# Reworking an antibody Fv against a *Paraburkholderia* cytoplasmic protein

The target is a cytoplasmic protein from *Paraburkholderia*, and its site asks for several kinds of chemistry at once. Acidic D3, E4 and E60 sit near basic R59, with greasy patches around P43, A47, P56 and V57 on one side and I64 and W129 on the other. Everything below, structures and outcomes alike, was computed with a structural model; it is plausible but has not been tested.

Target sequence: MSDENYDVDAAVTHLNAHAHADSNGRCAAYVRQALAAGGIVIPQGPAVNYAKNYGPVLREHGFIEVSASELITPRKGDTAVIQPYPGGNVAGHITMYNGQRWVSDFRQNDMWGGPGYRQNKPAYKVYRWQGAQ

Starting antibody, heavy then light variable domain: VH: EVQLQESGPSLVKPSQTLSLTCSVTGDSVTRRYWSWIRKFPGNKLEYMGYIAINGFTYYHPSLKSRISITRDTSKNQHYLQLSSVTTEDTATYYCANLRMTYWGEGTLVTVSA VL: DIVLTQSPATLSVTPGDSVSLSCRASQSIIGFLHWYQQKSHESPRLLIKYSTILLSGIPSRFSGSGSGTDFTLSINSVETEDFGMYFCQQRQSLPYTFGGGTKLEIK

Modelled complex:
């Protein structure tokens, strides 16, 4: 099996099964475990302690940043990496689209997840795995 | 397990196109991203670009007008083409996977009149 | 492009010595710094990923540290098979870039 493959459906299934109704502040851990269920093992360390730093790791595993025009219709497995805003959690946020909604440690109403991110709209990038057909 | 081997001419004249082949064994060429890296005299390494599983390519901006990375599933090979070469393209050329955990043995290409 | 500056350019040591190799980035790369070894007539070998994580099969005498802009590769008690070139690489941003290398040679 290629160490560069990824099972998007397995990742989304894992995340759906473990997500809660409300945030518990563990978005990076939940999304990392979902990625692992899909076959992407993200190491723990300074580069990946915080959600805000996941972009380069996703790129190393075959994700590419999605353009603004492509974000109009998110696809299953799309993973948003959202930077922190002043007064919010320094870790930022990470969330994955399951085909119907954005999910992290909890089932989100939109990509922003909560009023702090929704009001501040900090910088973000969405990543899409390029092995999917 | 995965093994990579570069092949191609060792000498290319200026203005010609450098063409190299990377032969892949131990996996299918379509199951991985494939990168090309070169090492200049003086130990300077340059990441040249990659081809993704779905065929999308990334190229170093300084090479984008001259570089092409392609693959052939039936031969289980991927290729580097670099057009309009000059003596400054003299380097050892390596193929590797995306995370550069597997490297070919490298092939020295000299560009000389 | 992110520039990586390695120092020293050459490090002459006797087997058994402990050494540290420096890599400095022109801007913060957080922890997206990787280390390679290249011996004579060989291709590069990835030793350490993400600044601190040894790859499987790499001897424990190798270690990495640092974050932000300053990074170190350490070798406790250099063995004769360790002589060669050492390169750092950043993978925070494309294009990925490498340092100029440190040659570890026998004194």
């Amino acid at each position: 099996m290629s160490d560069e493959n990824y099972d998007v459906d397995a990742a989304v299934t894992h995340l759906n099964a473990h997500a809660h109704a409300d945030s518990n502040g563990r978005c990076a851990a939940y999304v990392r475990q979902a990625l692992a269920a899909g076959g992407i093992v993200i190491p723990q360390g300074p580069a990946v302690n915080y959600a805000k730093n996941y972009g380069p790791v996703l790129r190393e595993h075959g994700f590419i940043e999605v353009s603004a025009s492509e974000l109009i219709t998110p696809r299953k497995g799309d993973t948003a990496v959202i930077q922190p805003y002043p007064g919010g959690n320094v870790a930022g946020h990470i969330t994955m689209y399951n085909g119907q909604r954005w999910v992290s440690d909890f089932r989100q109403n939109d990509m922003w997840g909560g009023p702090g991110y929704r009001q501040n709209k900090p910088a973000y990038k969405v990543y899409r795995w390029q092995g999917a057909q | 397990e995965v093994q990579l081997q570069e092949s191609g001419p060792s000498l290319v004249k200026p203005s010609q196109t450098l063409s190299l082949t990377c032969s892949v064994t131990g996996d299918s060429v379509t199951r991985r991203y494939w990168s090309w890296i070169r090492k200049f005299p003086g130990n300077k390494l340059e990441y040249m670009g990659y081809i993704a599983i779905n065929g999308f390519t990334y190229y170093h901006p300084s090479l984008k007008s001259r570089i092409s990375i392609t693959r052939d599933t039936s031969k289980n090979q991927h290729y580097l083409q670099l057009s309009s070469v000059t003596t400054e393209d003299t380097a050892t050329y390596y193929c590797a996977n995306l995370r550069m955990t597997y490297w070919g043995e490298g092939t020295l290409v000299t560009v000389s009149a | 492009d992110i520039v990586l500056t390695q120092s020293p350019a050459t490090l002459s040591v006797t087997p058994g010595d402990s050494v540290s190799l420096s890599c400095r980035a022109s801007q913060s790369i957080i922890g997206f710094l990787h280390w390679y070894q290249q011996k004579s007539h060989e291709s590069p070998r990835l030793l350490i990923k993400y600044s601190t994580i040894l790859l499987s099969g790499i001897p424990s005498r190798f270690s990495g540290s640092g974050s932000g802009t300053d990074f170190t590769l350490s070798i406790n008690s250099v063995e004769t098979e360790d002589f060669g070139m050492y390169f750092c690489q950043q993978r925070q941003s494309l294009p990925y870039t490498f340092g100029g290398g440190t040659k570890l040679e026998i004194k």

Numbering is sequential along each chain. In the starting model, heavy-chain R32 and R99 formed salt bridges with target D3, and light-chain R91 formed one with E60. Light-chain F32 and Y50 covered the proline-rich patch, while heavy-chain F56 sat on I64. Each trial below is compared with the incumbent, the best design up to that point.

## Light-chain Q92G and Y96F

This pair of CDR-L3 mutations was predicted to bind far more weakly, so the incumbent stayed. Q92 had made a backbone H-bond to target R59, and Y96 had only grazed R59 and E60. The variant gave no reliable complex, so its contacts can't be compared. Glycine's added flexibility may have hurt the loop.

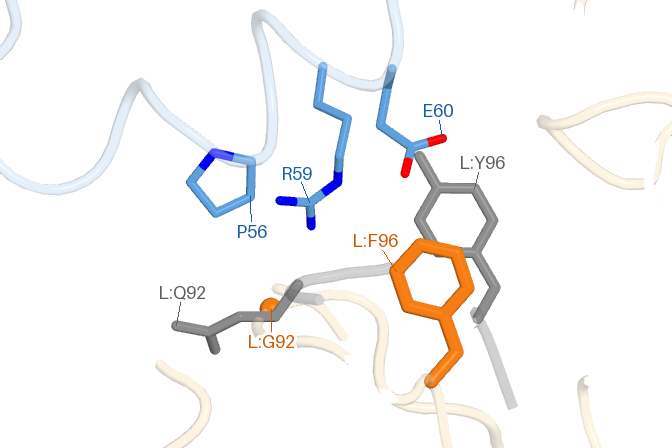
Light-chain Q92G and Y96F with target P56, R59 and E60; old side chains are gray, new ones orange and target residues blue. In every panel, a dashed line is a polar contact in that particular model; some don't hold up in repeat predictions, and the text doesn't count them.

## Light-chain G31Y and F32R

These CDR-L1 mutations were also predicted to bind far more weakly, and the incumbent stayed. F32 had packed against target A47, P56 and V57, with G31 just touching A47. No dependable pose came back. A likely factor is arginine's charge, a poor match for that greasy patch.

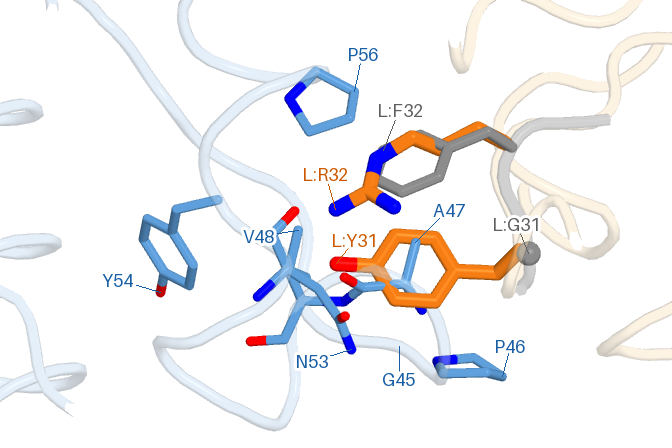
Light-chain G31Y and F32R, laid onto the earlier design's pose, with target residues including A47, N53 and P56.

## Heavy-chain I53L and N54S

With these two CDR-H2 mutations, the design was predicted to bind more tightly and became the new incumbent. L53 kept its packing on target G131 but lost W129. S54 still packed on and H-bonded to Q130, and added a backbone-to-backbone H-bond there. Serine, small and polar, plausibly suits this spot, though the trial can't separate the two mutations.

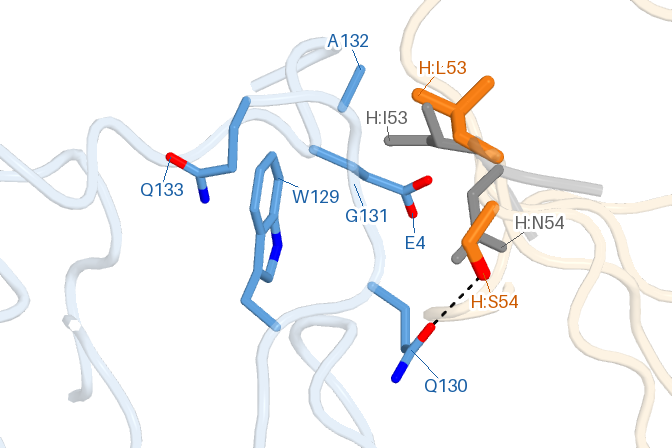
Heavy-chain I53L and N54S with target residues including W129, Q130 and G131.

## Heavy-chain Y33K and light-chain S93N

The combination was modelled as binding far more weakly, leaving the incumbent in place. In CDR-H1, Y33 had packed on target E4, G62 and Q130, and its side chain H-bonded to the backbone of G131. K33 kept the backbone H-bond to E4 but packed only on G62. Swapping an aromatic ring for a flexible charged chain probably cost something here. In CDR-L3, position 93 grazed R59 before and after.

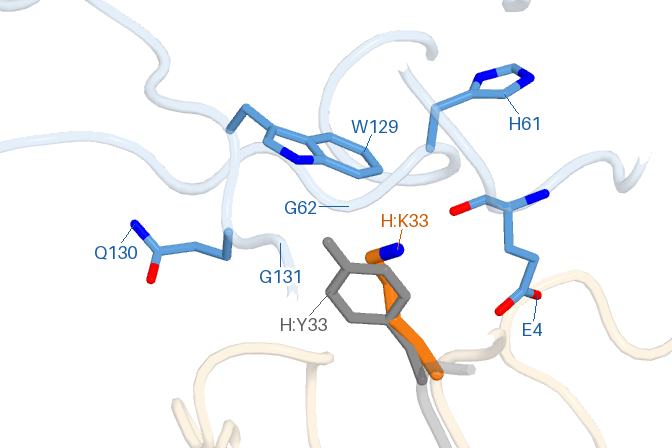
Heavy-chain Y33K with target residues including E4, G62, Q130 and G131.

## Light-chain F32Y and Q92K

Here too the prediction was far weaker binding, and the incumbent stayed. The contacts looked healthy: Y32 kept most of F32's packing and gained H-bonds to the backbone of target A47, N53 and V57, while K92 kept its backbone H-bond to R59 and packed on P56. One possible cost is placing lysine's positive charge close to R59's.

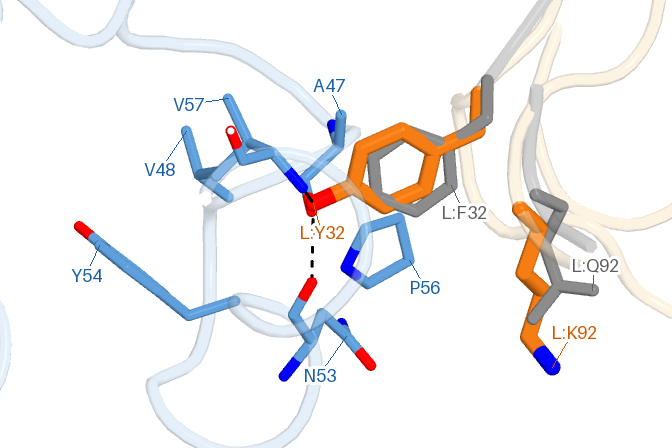
Light-chain F32Y and Q92K with target residues including A47, N53, P56 and V57.

## Heavy-chain L53P, F56Y and L98R

This triple was predicted to bind far more weakly, so it was not carried forward. In CDR-H3, R98 gained salt bridges with target D3 and E4, yet L98's backbone H-bond to E4 disappeared, as did the H-bonds from heavy-chain Y33 to G131 and light-chain Y50 to E60. In CDR-H2, P53 still packed on G131 and Y56 on I64. New salt bridges evidently did not make up for the other changes, whichever mutation did the harm.

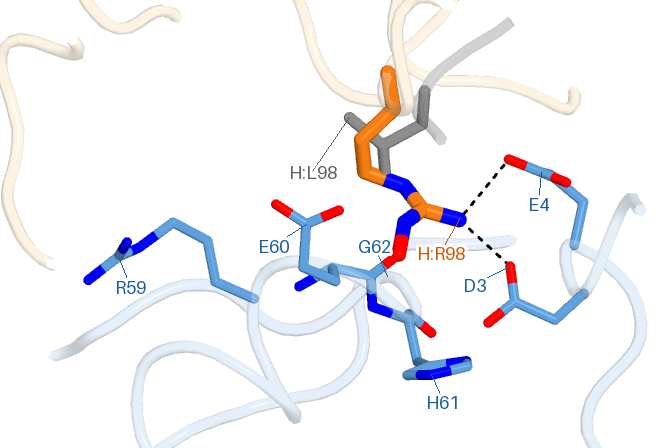
Heavy-chain L98R with target residues including D3, E4, E60 and H61.

## Heavy-chain L98F and light-chain G31F

The model expected far weaker binding from this pair, and the incumbent held. L98 had packed on target E60 and made a backbone H-bond to E4; G31 had just touched A47. The variant had no trustworthy pose. Two bulky rings may simply have been too large for these places.

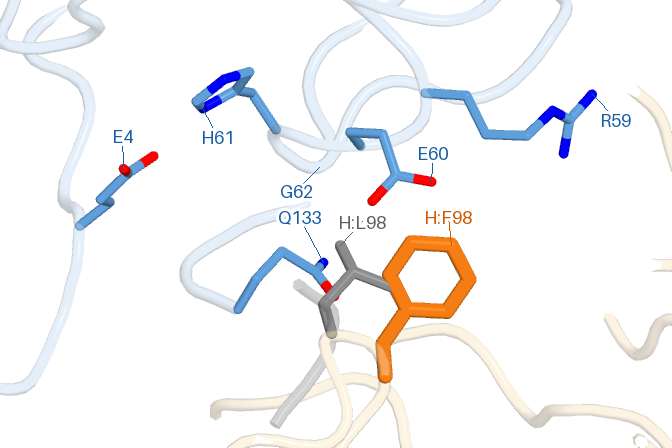
Heavy-chain L98F with target residues including E4, E60 and H61.

## Heavy-chain Y33L and Y50L

Predicted binding was about the same, so the incumbent was retained. L33 packed only on target G62, losing Y33's H-bonds to E4 and G131. Y50, in CDR-H2, had merely brushed I64, and L50 made no steady contact. Heavy-chain R99 gained an H-bond to the backbone of E60, which may have offset part of the loss.

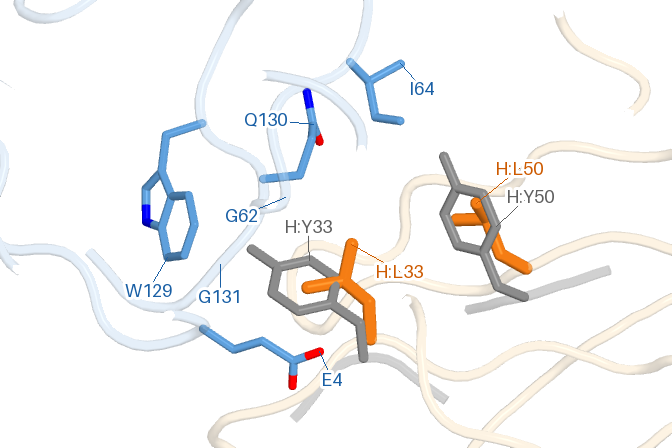
Heavy-chain Y33L and Y50L with target residues including E4, G62, I64 and G131.

## Heavy-chain F56L, light-chain I53T and Y96L

Together these mutations were predicted to bind far more weakly, and the incumbent stayed. L56 lost F56's packing on target I64, T53 in CDR-L2 only grazed P43, and L96 only grazed R59. Light-chain Y50 also lost its H-bond to E60. Smaller side chains probably left greasy surface uncovered, but the blame can't be divided.

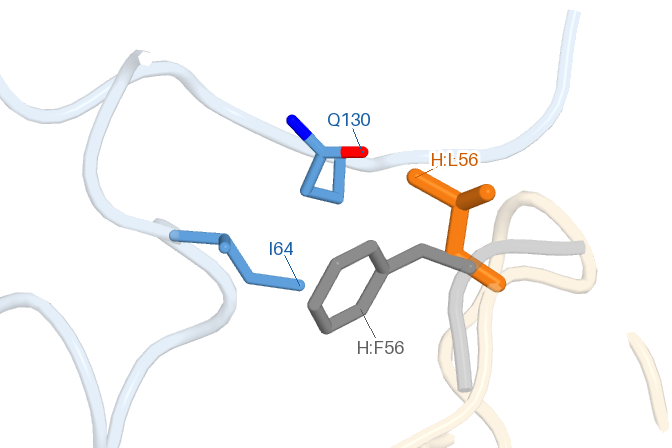
Heavy-chain F56L with target I64 and Q130.

## Heavy-chain D27S, light-chain F32V and Y96F

The prediction was far weaker binding, with no change of incumbent. V32 lost F32's contacts with target A47, N53, P56 and V57, packing on E60 instead. F96 still packed on R59, and D27 had barely met S2 to begin with. Valine is probably too small to replace the ring at position 32. Heavy-chain S54 also lost its packing on Q130.

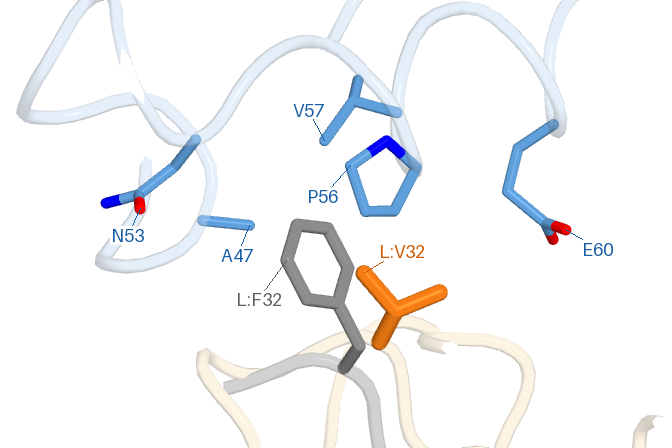
Light-chain F32V with target A47, N53, P56, V57 and E60.

## Heavy-chain Y33H, A52L and T101D

This triple was predicted to bind far more tightly and became the new incumbent. H33 kept the backbone H-bond to target E4 and packed on E4, G62 and W129. L52, replacing an alanine that had only grazed Q130, packed on G62 and Q130. D101 in CDR-H3 reached M1, where T101 had touched nothing. Heavy-chain R99 also formed a salt bridge with E4. The extra greasy surface of L52 is a plausible contributor, but the three were never separated.

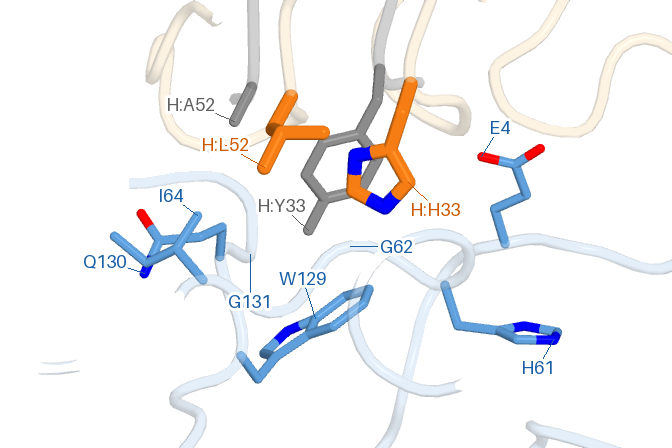
Heavy-chain Y33H and A52L with target residues including E4, G62, W129 and Q130.

## Heavy-chain L98H and D101N, light-chain T52D

This set was predicted to bind more weakly, so the incumbent remained. H98 still packed on target E60, but N101 lost M1, and D52 grazed P46 just as T52 had. Heavy-chain R99 lost its H-bond to the backbone of E60, and Y102 its packing on M1. The weaker hold on M1 may have mattered.

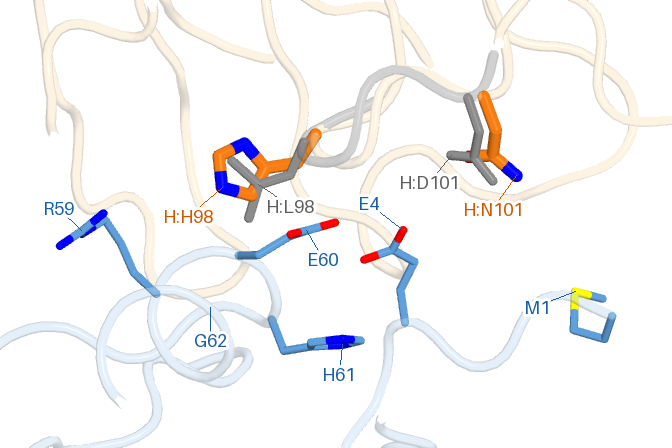
Heavy-chain L98H and D101N with target residues including M1, E4 and E60.

## Heavy-chain R99M and light-chain Y50F

Weaker binding was predicted for this pair, and the incumbent stayed. M99 still packed on target E60 and H61 but could not keep R99's salt bridge with E4 or its H-bond to the backbone of E60. F50 lost Y50's H-bond to E60. Both mutations removed polar groups facing acidic residues, a reasonable explanation for the drop.

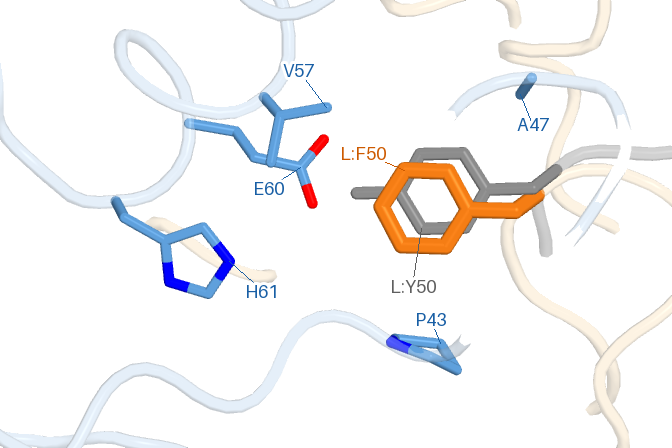
Light-chain Y50F with target P43, A47, V57, E60 and H61.

## Heavy-chain F56E and light-chain I30Y

This pair, too, was predicted to bind more weakly and was set aside. E56 still packed on target I64, while Y30 in CDR-L1 only grazed N53, where I30 had packed. A negative charge against greasy I64 is a likely penalty.

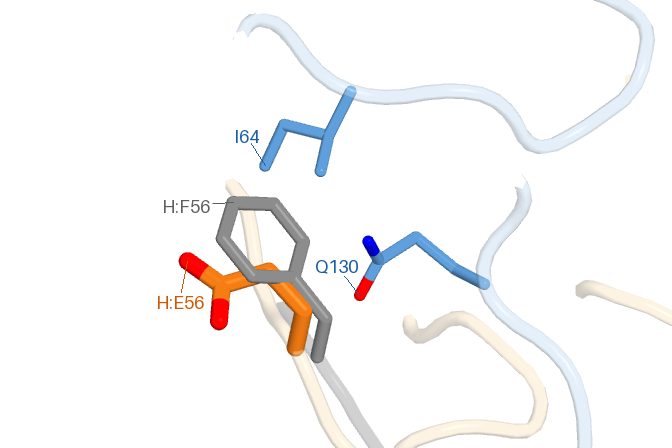
Heavy-chain F56E with target I64 and Q130.

## Heavy-chain L53I and F56Y, light-chain F32Y

Predicted binding was about the same, so the incumbent was kept. I53 held target W129 and G131 and added A132; Y56 stayed on I64. Y32 packed on A47, P56 and V57 and H-bonded to the backbone of N53 and V57. Heavy-chain S54 lost its backbone H-bond with G131. These conservative swaps probably preserved most of the greasy cover.

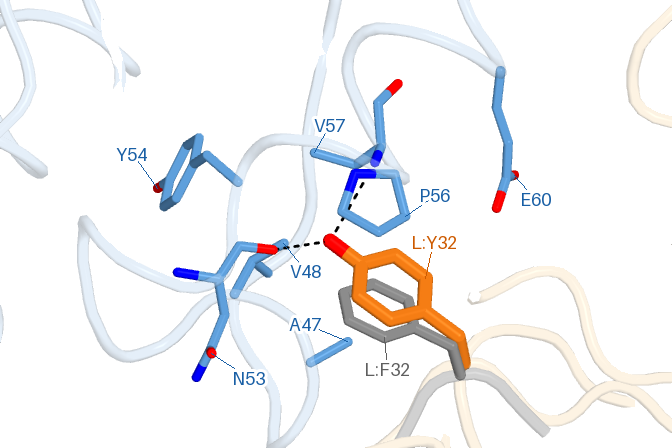
Light-chain F32Y with target residues including A47, N53, P56 and V57.

## The best design and what this target wants

The overall best was the Y33H, A52L and T101D design, which also carried I53L and N54S, all in the heavy chain. It was predicted to bind far more tightly than the starting antibody.

Best design: VH: EVQLQESGPSLVKPSQTLSLTCSVTGDSVTRRHWSWIRKFPGNKLEYMGYILLSGFTYYHPSLKSRISITRDTSKNQHYLQLSSVTTEDTATYYCANLRMDYWGEGTLVTVSA VL: DIVLTQSPATLSVTPGDSVSLSCRASQSIIGFLHWYQQKSHESPRLLIKYSTILLSGIPSRFSGSGSGTDFTLSINSVETEDFGMYFCQQRQSLPYTFGGGTKLEIK

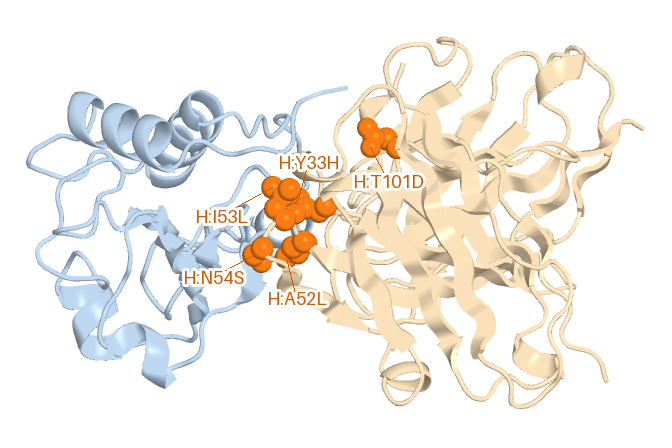
The whole final complex, with the target pale blue, the binder pale orange and side chains that differ from the start shown as orange spheres.

The predictions favor a heavy chain that holds target E4 and E60 through R99 and covers G62, W129 and Q130 with H33, L52, L53 and S54. Position 33 tolerated leucine but not, it seems, lysine. At 53, leucine or isoleucine looks suitable; proline appeared only in a failed combination. Position 56 favors an aromatic ring on I64, and leucine at 98 outlasted arginine, phenylalanine and histidine. D101 is promising near M1.

On the light chain, position 32 wants a large aromatic ring against P56 and V57: phenylalanine is the safe choice, and tyrosine was neutral in one of two combinations. Y50 is worth keeping for its H-bond to E60, R91 for its salt bridge there, and Q92 beside R59. The things to avoid are charge against the greasy patches, shrinking the rings that cover them, and bulk at light-chain G31. Most of these mutations were tried in company, so each lesson is a lead to test singly.